User: The target is a HEPN AbiU2-like domain-containing protein from Paenibacillus sp. CFBP13512. Its site spans several helices and neighbouring loops, and the binder is a 63-residue minibinder.

Target sequence: MDQLFSEIRYAHDKFFVYTYLYNRFVDFPQTQEISSSFFAISMDSLQNDAIIRTAKLFDKGHKSYGTLYKLLNLMEAHLDQFGIVKDEVKDKLASHKIYYQNQEVLINNLLIWRDKHFAHPDKKYFLDKNRINLAEHAPMLVGDLPKLLKTSVEILNFYSYKLFEITYFFKDFQIEHDVDKLFMVFNQHLENN

Starting binder: MLKYLLRLIAWGGAFTIEDPDEDKLSRALYEYFKKETGSDDLEEFRKFAKKMKKKAAKIYSKQ

Predicted complex (target, then binder):
Amino acid sequence: MDQLFSEIRYAHDKFFVYTYLYNRFVDFPQTQEISSSFFAISMDSLQNDAIIRTAKLFDKGHKSYGTLYKLLNLMEAHLDQFGIVKDEVKDKLASHKIYYQNQEVLINNLLIWRDKHFAHPDKKYFLDKNRINLAEHAPMLVGDLPKLLKTSVEILNFYSYKLFEITYFFKDFQIEHDVDKLFMVFNQHLENN
Amino acid sequence: MLKYLLRLIAWGGAFTIEDPDEDKLSRALYEYFKKETGSDDLEEFRKFAKKMKKKAAKIYSKQ
């Protein structure tokens, strides 16, 4: 449970940093001029890592124990460990499986992006013709990843709480404050220069 | 303004620009589209966004 949550948190946190930075550059476009090469590489890395880590959670996989499919299969195989709440858990398990079935298009698109991105490691910085083709064949919205990851934590927490009385949270993340302070400095620099 | 929008499109990579209500870049590009064309048609916006993706890729893929 702890290791699966850590993988979900790492993917979520990296994508959150990516989108928060992205939105600040939309709000303050001239700040793009301050360290553009650094942010181009850094944001590309955050996006790619978030996609790769999220895709691993849904790998049909094989070698990894840390998938959400394997979590649900393990819970189904060990229903008796829930004792008196076994029937509630059985009903929730069915609904959680249906949720991921309804996410099939998004999950398949994530897997396509992971696989095609690995196949072409020489594309280093930006949007190119291959990424345009992938975006047409495997479309994703920016809100899709955090929604999938947050729901996956809610699903994990249902079982973790019933078995161990453990609930995982994404809280205590200082990144918003750090980024807002960074952009205050950027804007002061642009004003003075 | 277009220079900064194109750079953000290039930085955006994997995620589609289809719905101005889903994210800030999509909204910013849609407001630019409305201002430059006088149209608010979402299908025309999607065609415009596709053109801007190709333009950003051409400008930034040469690095």

How are substitutions in the binder judged?

Model: Structures and outcomes alike are computed, not measured. Each round compares one substitution with the working design, the best so far.

User: Would phenylalanine in place of Leu8 be preferred for engaging the target?

Model: No, the starting design is predicted to bind better. Leu8, in helix 1, rests against target Tyr22, Phe25 and Val26. Phenylalanine keeps a backbone hydrogen bond to Tyr22 but trades packing there for Pro29 and Gln32, apparently a poor exchange.

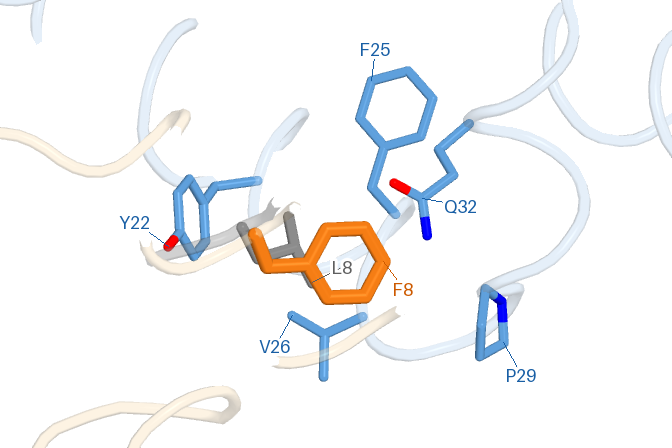
Phenylalanine (orange) in place of Leu8 (gray), with target Tyr22, Phe25, Val26, Pro29 and Gln32 in blue. Throughout, dashed lines are the polar contacts of just the one model drawn; the description keeps to bonds found in a majority of the models.

User: Tell me whether valine in place of Ala10 affects binding.

Model: It doesn't appear to in the predictions. Valine brings helix 1 against target Phe126 and Leu127, which alanine only grazes. Binder Trp11 loses its backbone hydrogen bond to target Gln47, however, perhaps offsetting the gain.

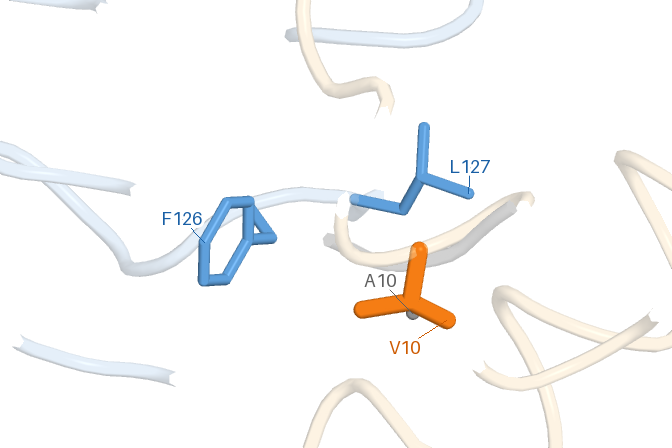
Valine in place of Ala10, with target Phe126 and Leu127.

User: Would aspartate in place of Leu25 hurt how the binder sticks?

Model: Yes, it's predicted to hurt. Both residues touch target Tyr22 from helix 2, but a carboxylate is costly to shield from water and probably suits that ring less than leucine does.

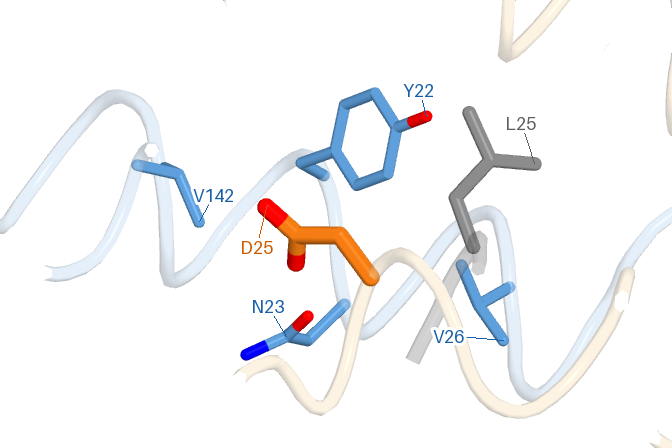
Aspartate in place of Leu25, with target Tyr22, Asn23, Val26 and Val142.

User: Would alanine in place of Gly13 be preferred?

Model: Yes, it's predicted to bind better, and it joins the working design. This loop glycine only skims the target, whereas alanine meets target Leu127, and binder Ala14 now settles against target Gln47. The added methyl may both fill space and steady the loop.

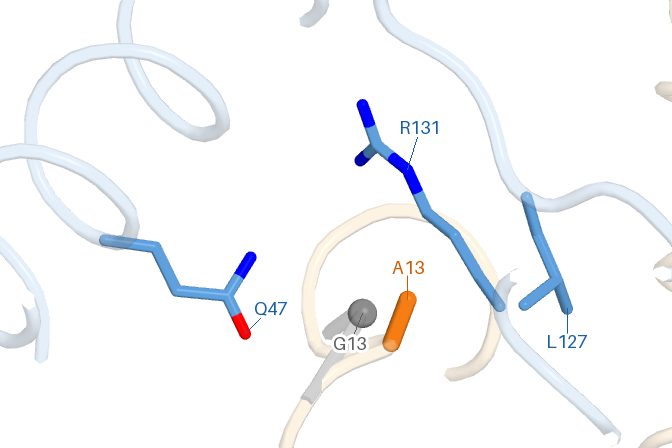
Alanine in place of Gly13, with target Gln47, Leu127 and Arg131.

User: Does proline in place of Ala14 affect binding?

Model: Not appreciably, as modelled. In the same loop, proline keeps contact with target Gln47 and Trp113 and adds Ile51, but the backbone hydrogen bond to Gln47 disappears. These changes may cancel, and Ala14 stays.

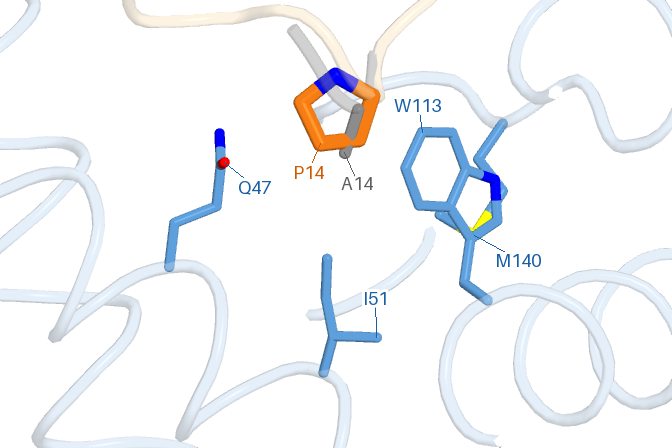
Proline in place of Ala14, with target Gln47, Ile51 and Trp113.

User: Would lysine in place of Arg7 hurt?

Model: Yes, weaker binding is expected. From helix 1, arginine lies against target Gln32 and forms a salt bridge with Glu33. Lysine exchanges both for a hydrogen bond to Ser36, suggesting that arginine's reach and shape matter beyond its charge.

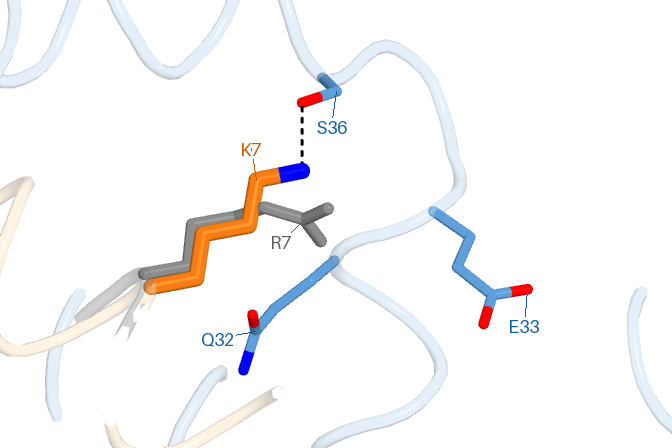
Lysine in place of Arg7, with target Gln32, Glu33 and Ser36.

User: Would histidine in place of Ala57 be preferred over the working design?

Model: No, the working design is predicted to bind better. Ala57, in helix 3, nestles against target Leu127, Asp128 and Ile132, while histidine retains only Ile132. Binder Ala13 and Lys53 also lose their packing with target Leu127, so the ring may disturb the surrounding fit.

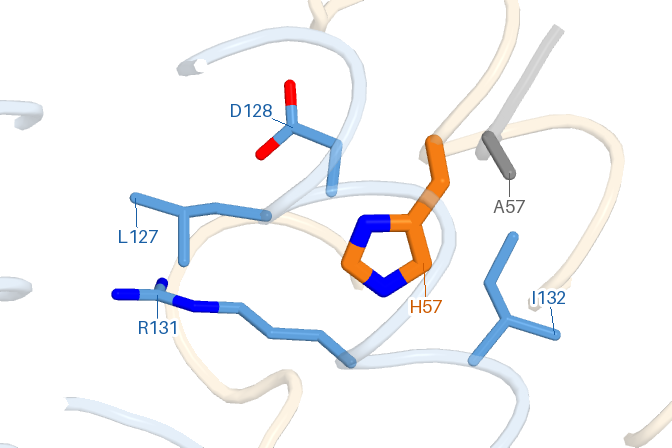
Histidine in place of Ala57, with target Leu127, Asp128 and Ile132.

User: Tell me whether phenylalanine in place of Leu25 affects binding.

Model: It seems to: predicted binding improves, and Phe25 is carried forward. The ring keeps leucine's contact with target Tyr22 and also reaches Val26. Together with the aspartate round, this suggests that the patch rewards a broad nonpolar surface.

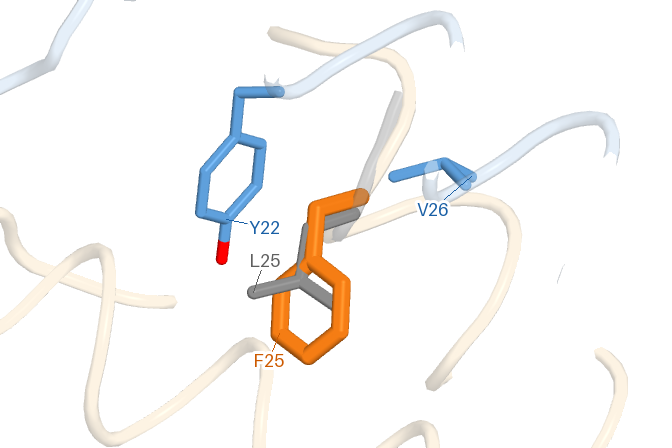
Phenylalanine in place of Leu25, with target Tyr22 and Val26.

User: Would leucine in place of Lys53 hurt?

Model: No, the predictions show no real effect. This helix 3 lysine makes only glancing contact in the working design, while leucine leans on target Leu127 and Ile132. Binder Lys24 and Ser61 each lose a contact, possibly cancelling the benefit.

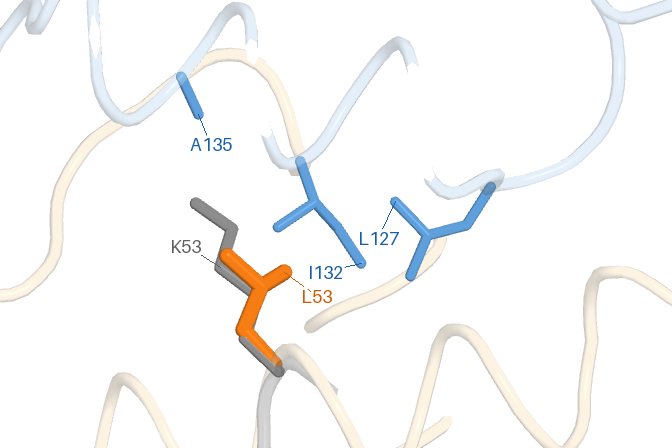
Leucine in place of Lys53, with target Leu127, Ile132 and Ala135.

User: Would tyrosine in place of the binder's Phe15 be preferred?

Model: No, the working design should bind better. This loop phenylalanine fills a largely nonpolar pocket lined by the target's own Phe15, Tyr18, Gln47, Met140, Leu141, Val142 and Leu145. Tyrosine keeps only Gln47, probably because the pocket cannot accommodate its hydroxyl.

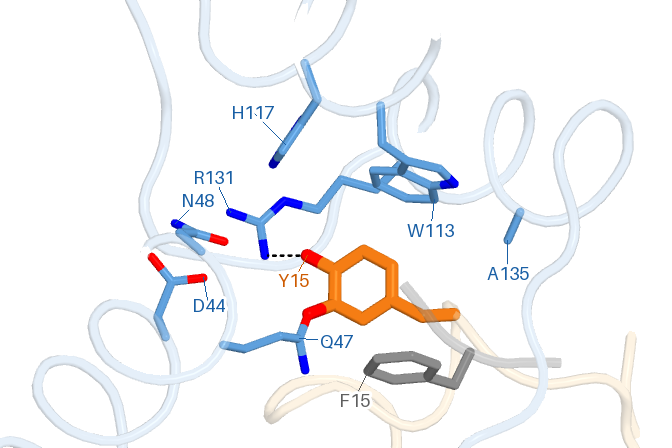
Tyrosine in place of binder Phe15, with target Asp44, Gln47, Asn48 and Trp113.

User: Does isoleucine in place of Lys24 affect binding?

Model: It seems to: modelled binding weakens. From helix 2, both residues touch target Asn23 and Val26, but only lysine forms a salt bridge with Asp27. Losing that charge pair is the likely cost.

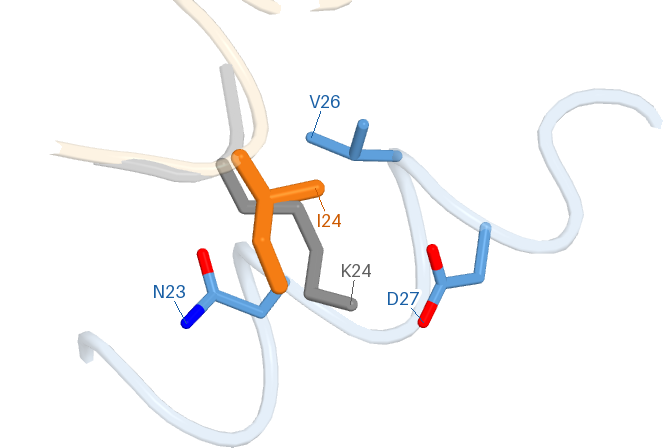
Isoleucine in place of Lys24, with target Asn23, Val26 and Asp27.

User: Would isoleucine in place of Leu8 hurt?

Model: Yes, it's predicted to hurt badly. Isoleucine retains leucine's packing partners and adds target Gln32, yet loses the backbone hydrogen bond to Tyr22. Branching next to the backbone may shift how the helix sits.

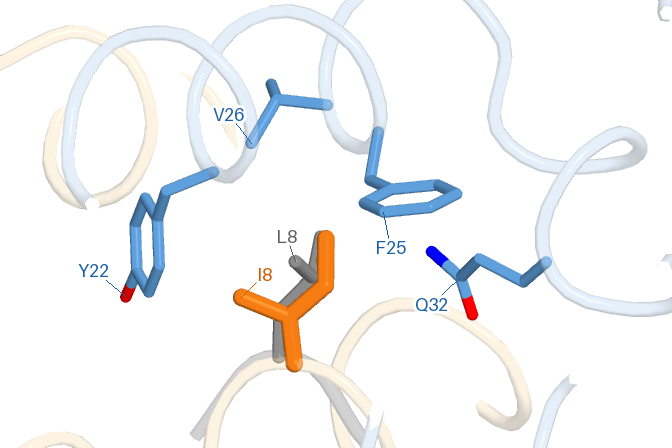
Isoleucine in place of Leu8, with target Tyr22, Phe25, Val26 and Gln32.

User: Would methionine in place of Leu8 be preferred over the working design?

Model: No, neither is predicted to bind better, so Leu8 stays. Methionine swaps target Val26 for Gln32 while preserving both the packing and the hydrogen bond with Tyr22. Its flexible, unbranched chain plausibly adapts to leucine's space.

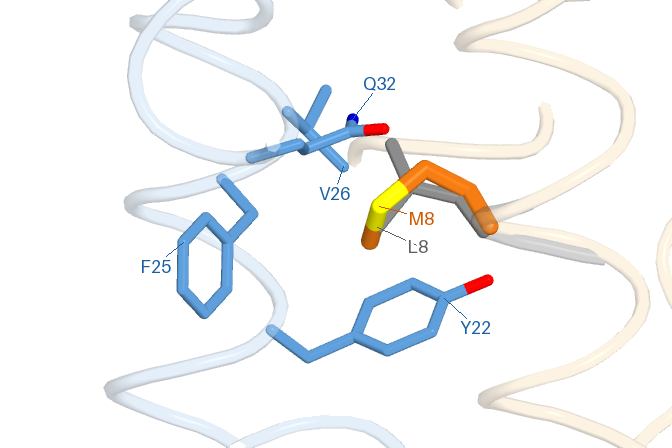
Methionine in place of Leu8, with target Tyr22, Phe25, Val26 and Gln32.

User: Tell me whether glutamate in place of Ala57 affects binding.

Model: It seems to: computed binding improves, and Glu57 enters the working design. Alanine at this stage touches target Leu127 and Ile132, and glutamate adds Asp128 and Lys129. Its flexible chain may fit where histidine's ring does not. The positive charge of target Lys129 could also help, although no salt bridge appears.

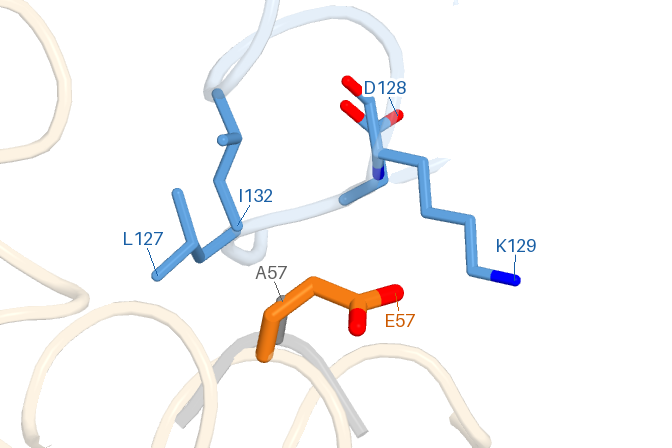
Glutamate in place of Ala57, with target Leu127, Asp128, Lys129 and Ile132.

User: Would lysine in place of Ala56 hurt?

Model: Yes, a large loss is predicted. Ala56, in helix 3, just brushes target Leu127, and lysine finds no stable partner. Binder Lys53 and Glu57 both lose target Leu127, and Glu57 also loses target Asp128, so the long charged chain may unseat this helix.

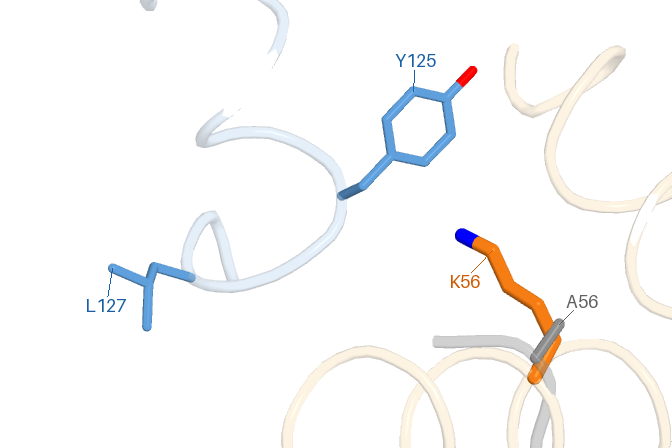
Lysine in place of Ala56, with target Tyr125 and Leu127.

User: Would phenylalanine in place of Leu8 be preferred in the current working design?

Model: No, leucine is predicted to give far better binding. This time the ring keeps target Tyr22, Phe25 and Val26, but the backbone hydrogen bond to Tyr22 goes. So do hydrogen bonds from binder Arg7 to target Gln32 and binder Trp11 to target Tyr18, suggesting that the bulk displaces helix 1.

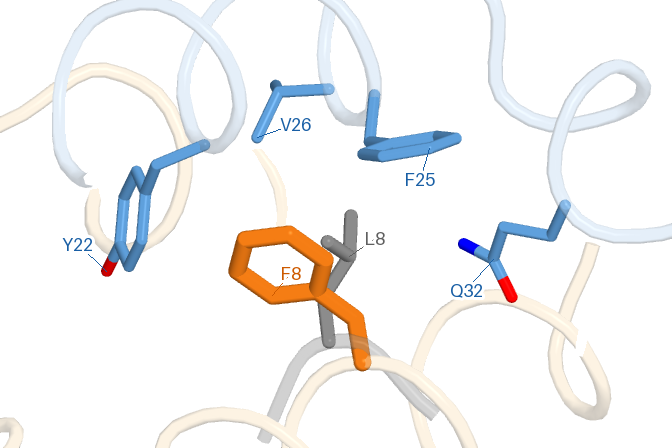
Phenylalanine in place of Leu8, with target Tyr22, Phe25, Val26 and Gln32.

User: Does phenylalanine in place of Trp11 affect binding?

Model: It seems to: predicted binding weakens. From helix 1, tryptophan spans target Tyr22, Phe25, Gln32, Phe39, Ala40 and Met43. Phenylalanine loses Gln32 and Phe39, though it gains Phe126 and a backbone hydrogen bond to Gln47. The smaller ring probably fills this pocket less completely.

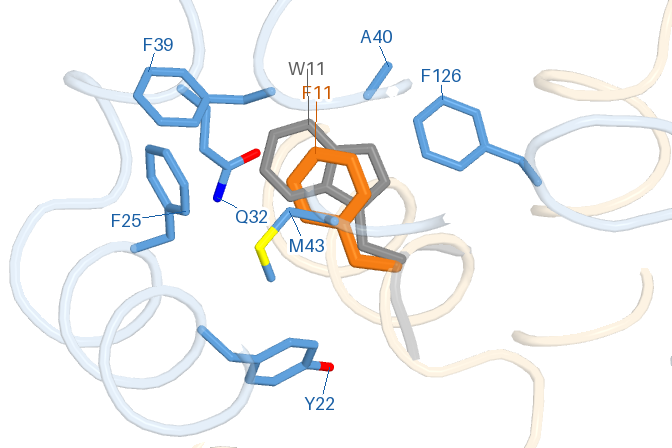
Phenylalanine in place of Trp11, with target Tyr22, Phe25, Gln32, Phe39, Met43 and Phe126.

User: Would methionine in place of Gly12 hurt?

Model: Yes, it's predicted to hurt greatly. Gly12, in helix 1, lies close to target Tyr18, Tyr22 and Gln47. The variant cannot be placed reliably on the target, so contacts cannot explain the result, though there may be no room for a long side chain.

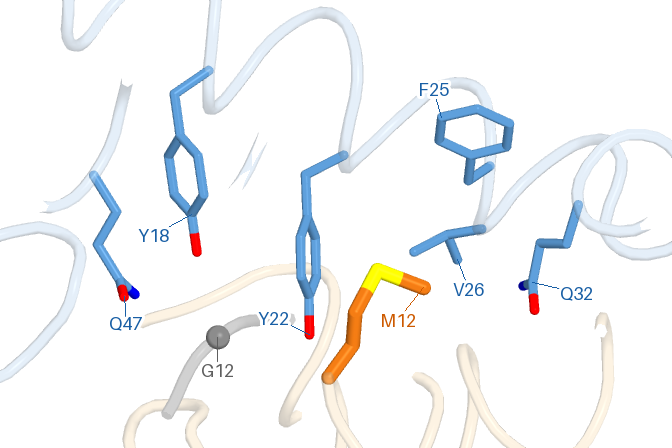
Methionine in place of Gly12, overlaid on the working design's pose, with target Tyr18, Tyr22 and Gln47.

User: Which design is best overall?

Model: The one with alanine in place of Gly13, phenylalanine in place of Leu25 and glutamate in place of Ala57. It is predicted to bind far better than the start, and its interface is modelled with confidence.

Final binder: MLKYLLRLIAWGAAFTIEDPDEDKFSRALYEYFKKETGSDDLEEFRKFAKKMKKKAEKIYSKQ

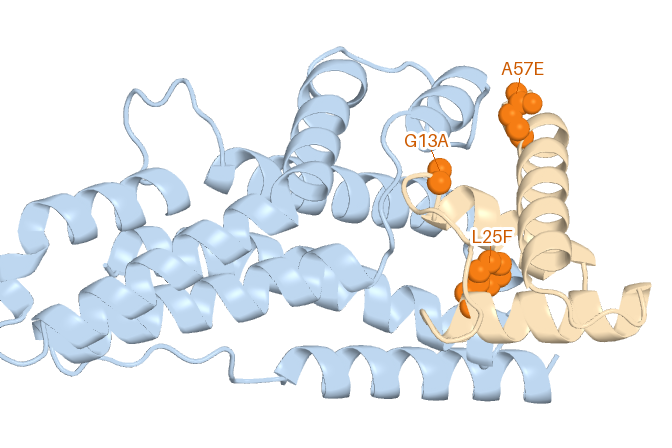
The final complex, with the target pale blue, the binder pale orange and the substituted side chains as orange spheres.

User: What does this target want from a binder?

Model: The predictions favor a closely fitted nonpolar core on the binder: leucine or methionine at 8 against target Tyr22, tryptophan at 11 reaching target Phe39 and Met43, phenylalanine at 15 beside target Met140 to Val142, and phenylalanine at 25 across target Tyr22 and Val26.

Around it, they favor binder Arg7 and Lys24 pairing with target Glu33 and Asp27, and glutamate at 57 along target Leu127 to Lys129. Small residues suit the binder's close approaches: glycine at 12 and alanine at 13 and 56.

They disfavor long side chains at binder positions 12 and 56, phenylalanine or isoleucine at 8, a smaller ring at 11, a hydroxyl at 15, aspartate at 25, histidine at 57 and the loss of either of those salt bridges. Extra nonpolar contact at 10, 14 or 53 brings no predicted gain.